The target was the addiction module toxin RelE: MAYKINYKKSVTKDLNKIDKKQCKRLLNKIEKELSLFPEKGKELVGNFKGLFSYRSGDYRVIYSILADNNILILRVVHRKEVYK

The starting nanobody, numbered sequentially along its chain, was: QLQLVESGGGLVQAGGSLRLSCTASGFAITMGWFRQGPGKEREFVASISPGDGSTNYADSVKGRFTISRDNAKNTLYLQMNSLKSEDTAVYYCAAALTLRGGERLPPSEVAYWGKGTRVTVSS

This is the structural model for those sequences.
Amino acid sequence: MAYKINYKKSVTKDLNKIDKKQCKRLLNKIEKELSLFPEKGKELVGNFKGLFSYRSGDYRVIYSILADNNILILRVVHRKEVYK
Amino acid sequence: QLQLVESGGGLVQAGGSLRLSCTASGFAITMGWFRQGPGKEREFVASISPGDGSTNYADSVKGRFTISRDNAKNTLYLQMNSLKSEDTAVYYCAAALTLRGGERLPPSEVAYWGKGTRVTVSS
Repeated sequence: MAYKINYKKSVTKDLNKIDKKQCKRLLNKIEKELSLFPEKGKELVGNFKGLFSYRSGDYRVIYSILADNNILILRVVHRKEVYK
Repeated sequence: QLQLVESGGGLVQAGGSLRLSCTASGFAITMGWFRQGPGKEREFVASISPGDGSTNYADSVKGRFTISRDNAKNTLYLQMNSLKSEDTAVYYCAAALTLRGGERLPPSEVAYWGKGTRVTVSS
């Protein structure tokens, strides 16, 4: 059962920083993998508890799992960025 | 603020072809085309997802219209072939903040609209 993928408005800025080929691959992985297996992400700790992180290449996708099979994408960041 | 600017509208004879363009001021997620004919409600024409390029078309345009996008140029296209007088309308570019993997883009999910470009098909 596939989840509907929703993007927070601010994520368009994150995506505009990414190489166009990598952005296309990332969106394809979100559509094809994360939508089917949202639990593959790792739950974050500390101030971000309740959110999830999914790694795709050099990038992490930060998201929340919502009711009615919805995912909300909150950020797309380079995997070397530090959280906490 | 995402801005959408359409171009390529004009007068064309029935049976002819026209290509519409829509330039976005930045990367958009799901994009599509809607149209509004004289005295009619705005209706869905076509949509395309940003990842795998999955498309959806209204039944009235299937086989005649082709939606495509060039992510490098942030530009959406609508190739319109075998035009009919019924295709006369103002055509609107639309963008949403949802992924639509081959599903029709609902008007309620459109976050950004273009100003429209007029297409007139003469007999």

Every structure here was computed rather than measured, and every effect rests on how a prediction model judged the interface.

The first round tried P50S, at a binder proline that rested against Leu27 in a target helix. Predicted affinity turned out about unchanged. Serine only grazed the target's Lys24 and Leu27, while binder Asp52 gained a backbone hydrogen bond to target Glu31, perhaps an even trade. The starting design remained the incumbent, the best so far.

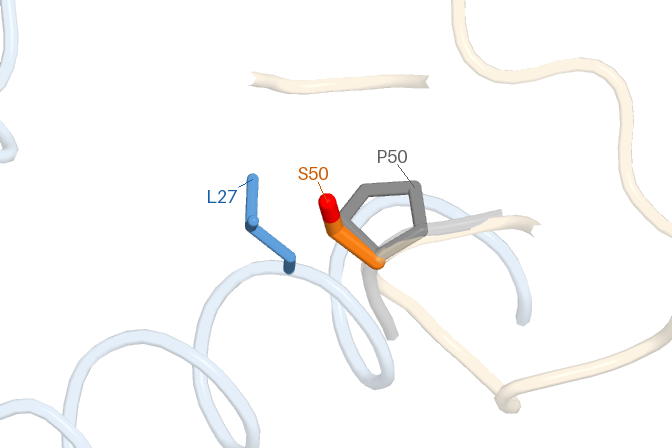
P50S beside target Leu27, with the old side chain gray, the new one orange and target residues blue. Dashes in these pictures mark polar contacts in a single prediction; only those that persist from model to model count as bonds in the text.

Next came L97F. The binder's Leu97 made a backbone-to-backbone hydrogen bond with Tyr7, in a target strand, and leaned on target Lys9. The variant was expected to bind far less tightly than the incumbent. The model could not place it reliably, leaving no contacts to explain the drop.

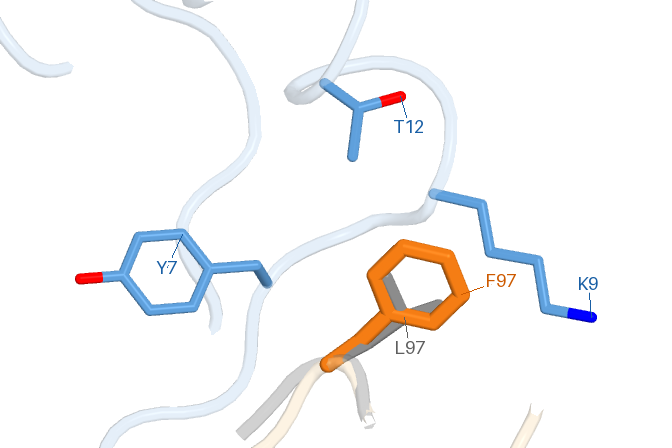
L97F with target Tyr7, Lys9 and Thr12.

Round three tried L99Y, where the binder's leucine paired its backbone with Ile5 of the same target strand and touched Glu31 on a target helix. Once tyrosine was introduced, the modelled interaction strengthened greatly, and this became the incumbent. Tyrosine kept both contacts, while binder Pro50 moved from target Leu27 to Glu31 and binder Gly51 gained a backbone hydrogen bond to that glutamate. The larger ring may have better filled the space between strand and helix.

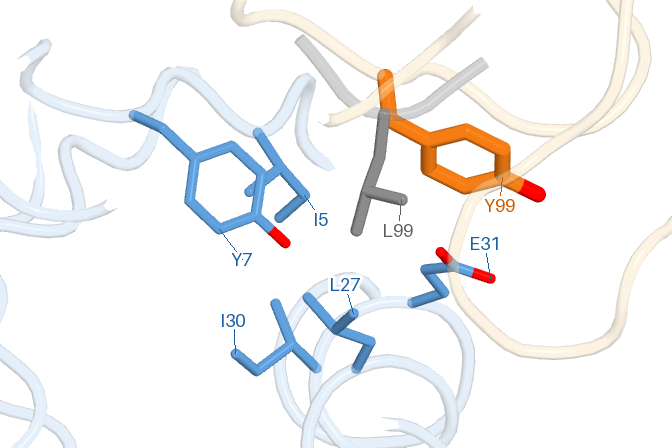
L99Y among target Ile5, Tyr7, Leu27, Ile30 and Glu31.

With Tyr99 carried forward, I29L altered a binder residue lying against the target's Tyr7 and Thr12. Binding was predicted to be reduced. Leucine kept Tyr7 but exchanged Thr12 for target Leu27. Since the two side chains are similarly hydrophobic, the position of the branch probably mattered.

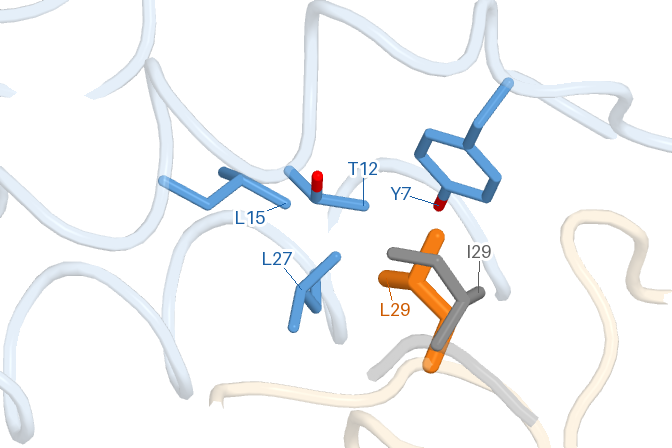
I29L with target Tyr7, Thr12, Leu15 and Leu27.

L97S returned to the binder leucine that met target Tyr7 and Lys9. There was reason to expect weaker binding. Serine preserved the backbone bond but let go of Lys9, and binder Phe27 lost its contacts with target Asn16 and Cys23. Serine was probably too short to cover the lysine's hydrocarbon stem.

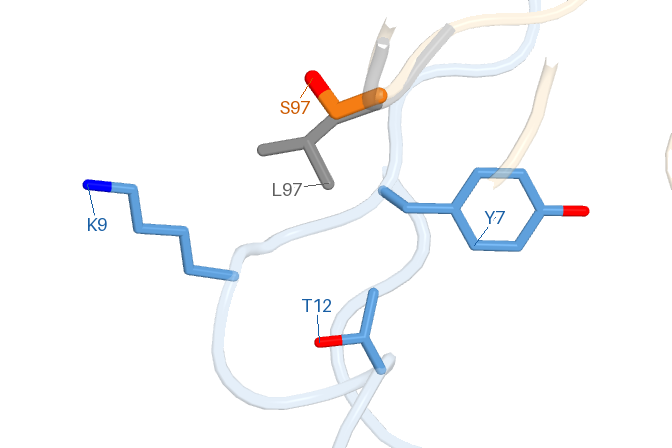
L97S with target Tyr7, Lys9 and Thr12.

Round six, G101M, put a side chain on a binder glycine that had no lasting contact with the target. Computed affinity turned out higher, making this the incumbent. Methionine reached the target's Ala2 and Leu36, plausibly covering a nonpolar patch that had lain unused. Binder Arg100 also gained a hydrogen bond to the backbone of Ala2, and binder Pro50 regained target Leu27.

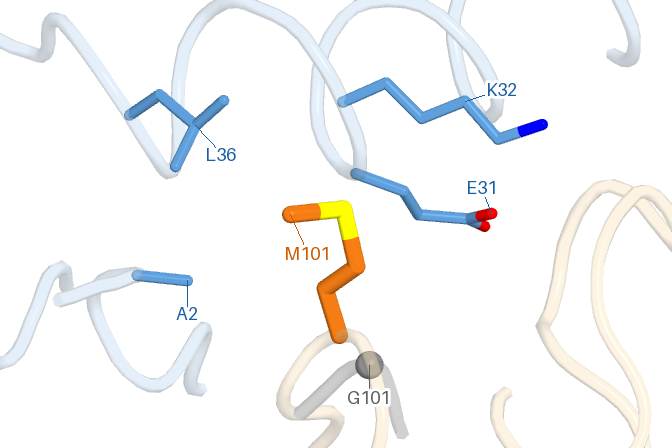
G101M with target Ala2, Glu31, Lys32 and Leu36.

On the design carrying Tyr99 and Met101, F27R replaced a binder ring that sat against target Leu15 and Leu27, at a residue with a backbone hydrogen bond to target Asn16. The variant was predicted to bind much less tightly. No dependable arrangement emerged, though a charged side chain would presumably sit poorly between two leucines.

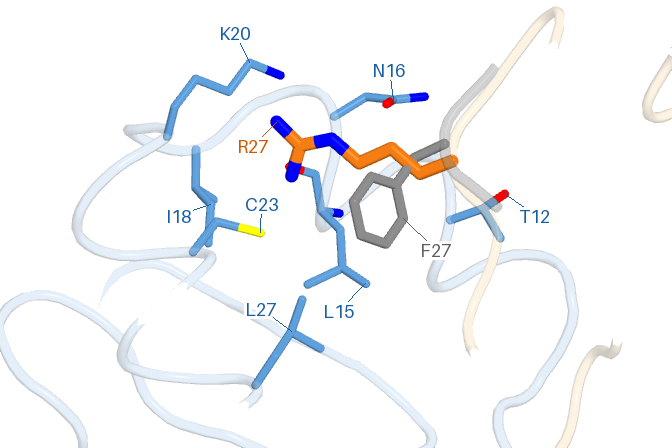
F27R laid onto the earlier design's pose, near target Leu15, Asn16, Cys23 and Leu27.

Round eight applied L97F to this newer incumbent, whose leucine still met target Tyr7 and Lys9. The modelled interaction persisted at about the same strength, and leucine stayed. Phenylalanine kept both contacts and added target Thr12, while binder Phe27 lost its bond to target Asn16. The same substitution had been very costly in round two, so tolerance for the ring apparently depended on Tyr99, Met101 or both.

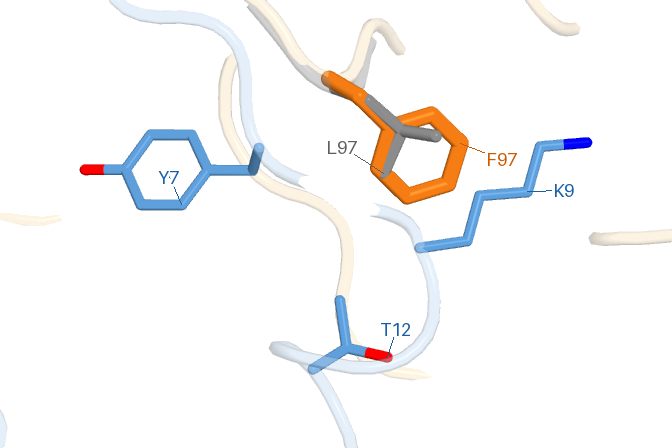
L97F in round eight, with target Tyr7, Lys9 and Thr12.

F27N put a small amide in place of the binder ring lying on target Leu15 and Leu27. With it applied, predicted binding was sharply reduced. Asparagine hydrogen-bonded to the backbone of Leu15, kept the bond to target Asn16 and touched target Cys23, but binder Met101 came away from target Ala2 and Leu36. Polar contacts seemed a poor substitute for covering the leucines.

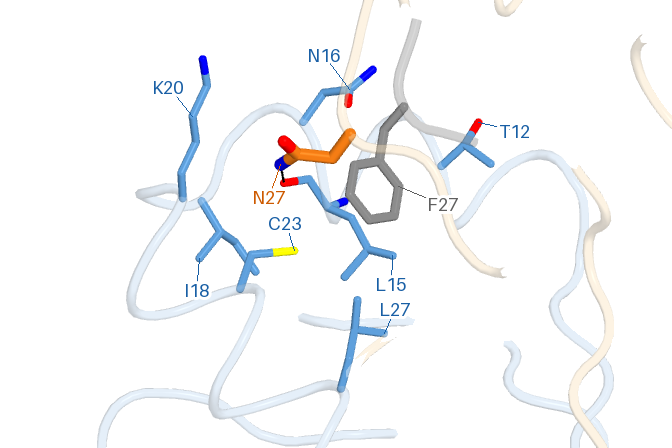
F27N near target Leu15, Asn16, Cys23 and Leu27.

Round ten tried P50I, at the binder proline now touching target Leu27 and Glu31. There was reason to expect stronger binding, and the variant became the incumbent. Ile50 and its neighbor Gly51 made backbone hydrogen bonds to target Lys24, binder Asp52 took over from Gly51 in bonding to Glu31, and binder Ile29 moved from target Thr12 to Leu27. The loop seemed to have resettled along the helix. Serine had brought no gain in the starting design, so removing proline may not have been the whole story.

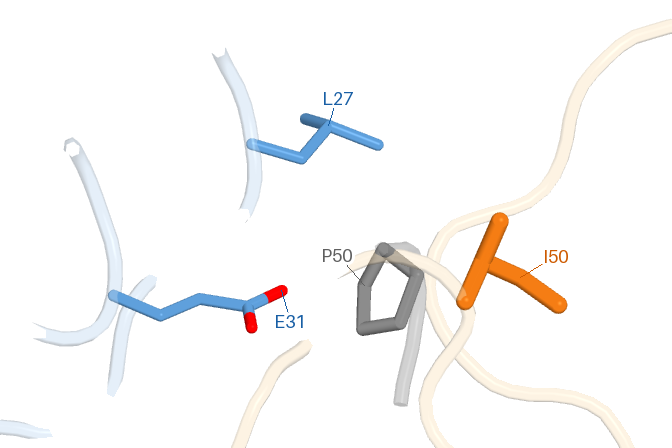
P50I with target Leu27 and Glu31.

With Ile50 also carried forward, M101N changed the binder residue covering target Ala2 and Leu36. Predicted affinity turned out far lower. Asparagine found no stable partner, and the losses elsewhere included the salt bridge from binder Glu109 to target Lys4. Like glycine, it probably lacked the nonpolar reach this patch required.

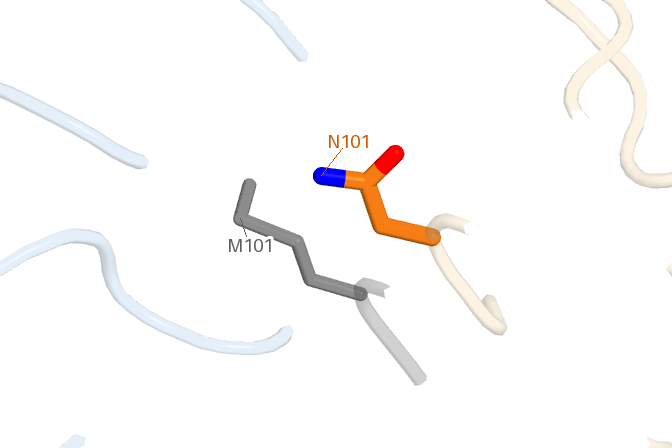
M101N, with the old binder laid onto the new pose.

F27H exchanged rings where the binder's phenylalanine now contacted target Leu15, Cys23 and Leu27. The variant was expected to bind far less tightly than the incumbent. Its placement was uncertain, but alongside arginine and asparagine, this smaller, more polar ring suggested that the site needed hydrophobic bulk.

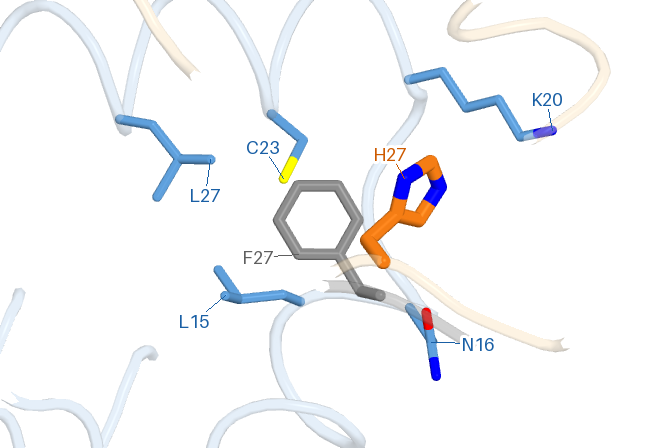
F27H laid onto the earlier design's pose, near target Leu15, Cys23 and Leu27.

G51L added a side chain to the binder glycine that had a backbone hydrogen bond to target Lys24. Once leucine was introduced, the computed interaction weakened greatly. The model settled on no trustworthy complex; possibly the loop ran too close to the helix to admit a leucine.

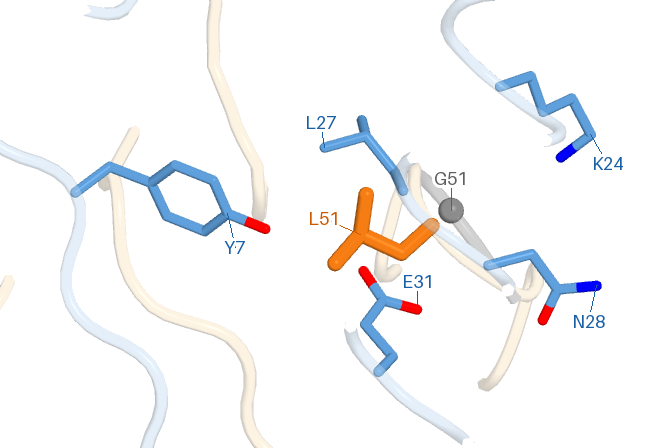
G51L laid onto the earlier design's pose, near target Lys24, Leu27, Asn28 and Glu31.

R100I removed a binder arginine that lay against target Lys4 despite their shared positive charge. Binding was predicted to be heavily reduced. Isoleucine held no consistent contact, the binder shifted, and its Phe27 left target Leu15, Cys23 and Leu27. The long arginine may have helped position the binder, outweighing any repulsion.

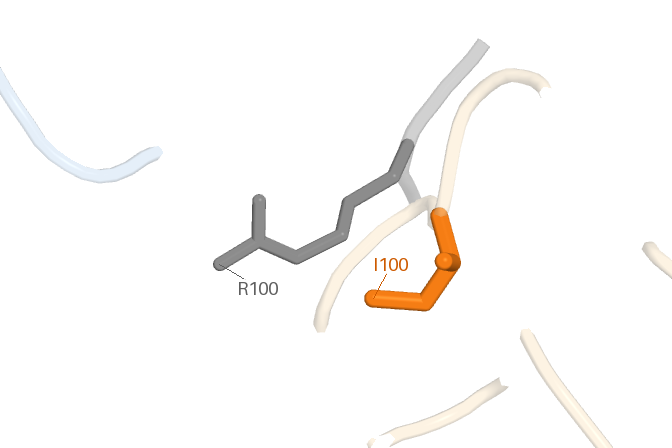
R100I, with the old binder laid onto the new pose.

D52Y changed another like-charged pair, since binder Asp52 sat near target Glu31 and had a backbone hydrogen bond to it. The expectation was for binding neither much stronger nor much weaker, so the incumbent stayed. Tyrosine kept the bond and touched target Lys32, while binder Ser49 and Gly51 gained hydrogen bonds to Glu31. The contacts did not explain why this brought no benefit.

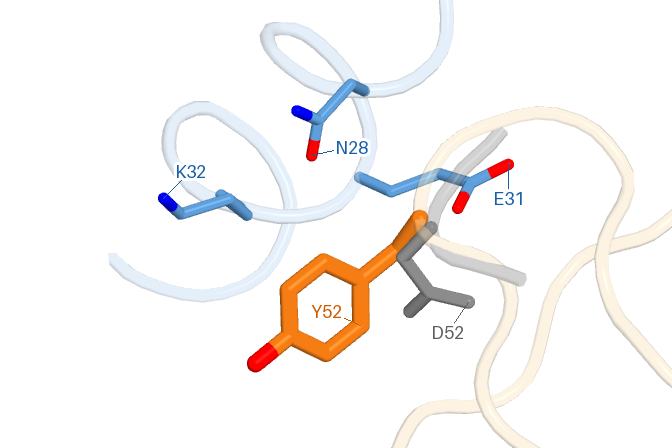
D52Y with target Asn28, Glu31 and Lys32.

G51E revisited the binder glycine bonded to target Lys24. Modelled affinity turned out far lower, and no reliable structure of the complex resulted. Repulsion from target Glu31 was conceivable, but uncharged leucine had also fared badly, pointing instead to limited room or a need for glycine's flexible backbone.

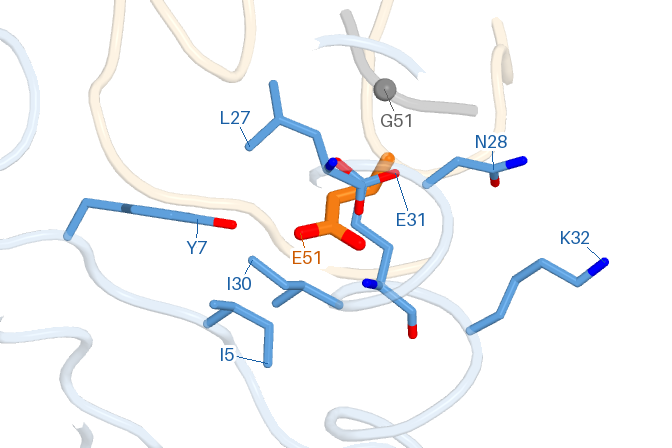
G51E laid onto the earlier design's pose, near target Leu27, Asn28 and Glu31.

G53A added a methyl group to a binder glycine that only brushed target Lys24. The variant was predicted to bind much less tightly. Alanine made no lasting contact, and binder Ile50 and Gly51 both lost their bonds to Lys24. Glycine may have permitted a turn that presented those neighbors to the helix.

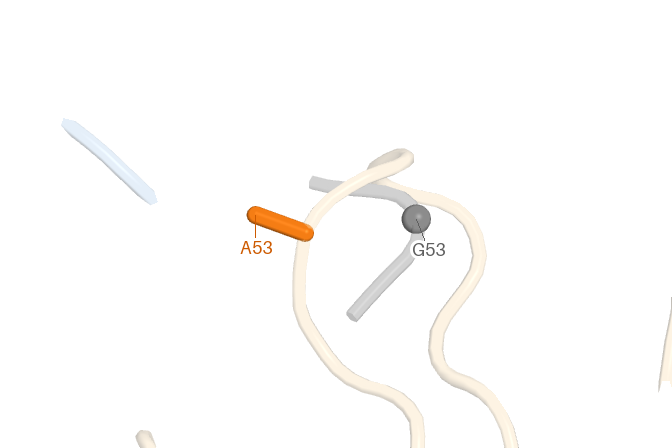
G53A, with the old binder laid onto the new pose.

G26L changed the binder glycine just before Phe27, which had no regular target contact of its own. Once leucine was in place, the predicted interaction weakened severely. The binder could not be positioned with confidence, so contacts offered no explanation, although this loop too may have needed glycine's freedom.

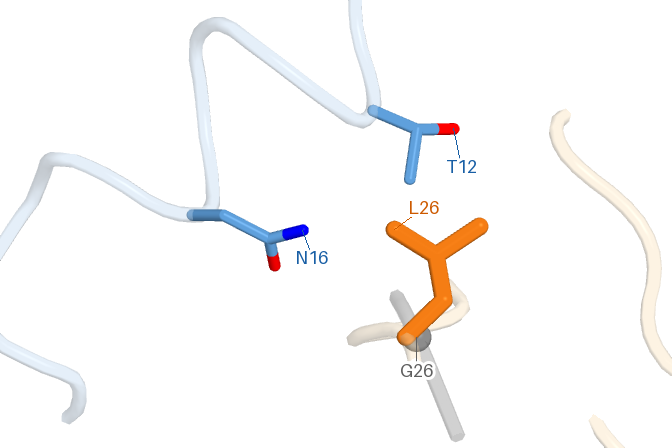
G26L with target Thr12 and Asn16.

The best design overall carried P50I, L99Y and G101M, and was predicted to bind far better than the start, with a confidently modelled interface: QLQLVESGGGLVQAGGSLRLSCTASGFAITMGWFRQGPGKEREFVASISIGDGSTNYADSVKGRFTISRDNAKNTLYLQMNSLKSEDTAVYYCAAALTYRMGERLPPSEVAYWGKGTRVTVSS

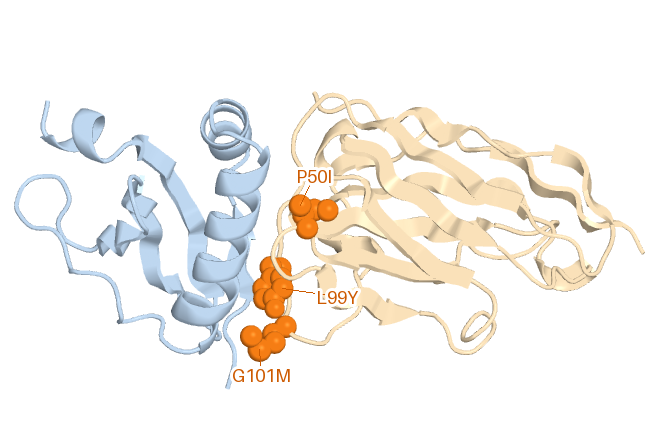
The whole final complex, with the target pale blue, the binder pale orange and the side chains that differ from the start as orange spheres.

So what did this target want from a binder? The predictions favored backbone pairing from binder positions 97 and 99 to the target strand at Tyr7 and Ile5, with tyrosine at 99 and leucine at 97, where phenylalanine was tolerated only in one background. They favored hydrophobic cover as well: binder Phe27 on target Leu15, Cys23 and Leu27, binder Ile29 on target Tyr7 and Leu27, and binder Met101 on target Ala2 and Leu36. Isoleucine at binder position 50 suited the loop bonding to target Lys24 and Glu31, position 52 accepted aspartate or tyrosine, and binder Arg100 and Glu109 both engaged target Lys4.

The predictions argued against polar replacements at binder positions 27, 97 and 101, against trading Arg100 for isoleucine merely to remove a like charge, and against adding side chains at Gly26, Gly51 or Gly53, however little of the target those glycines touched.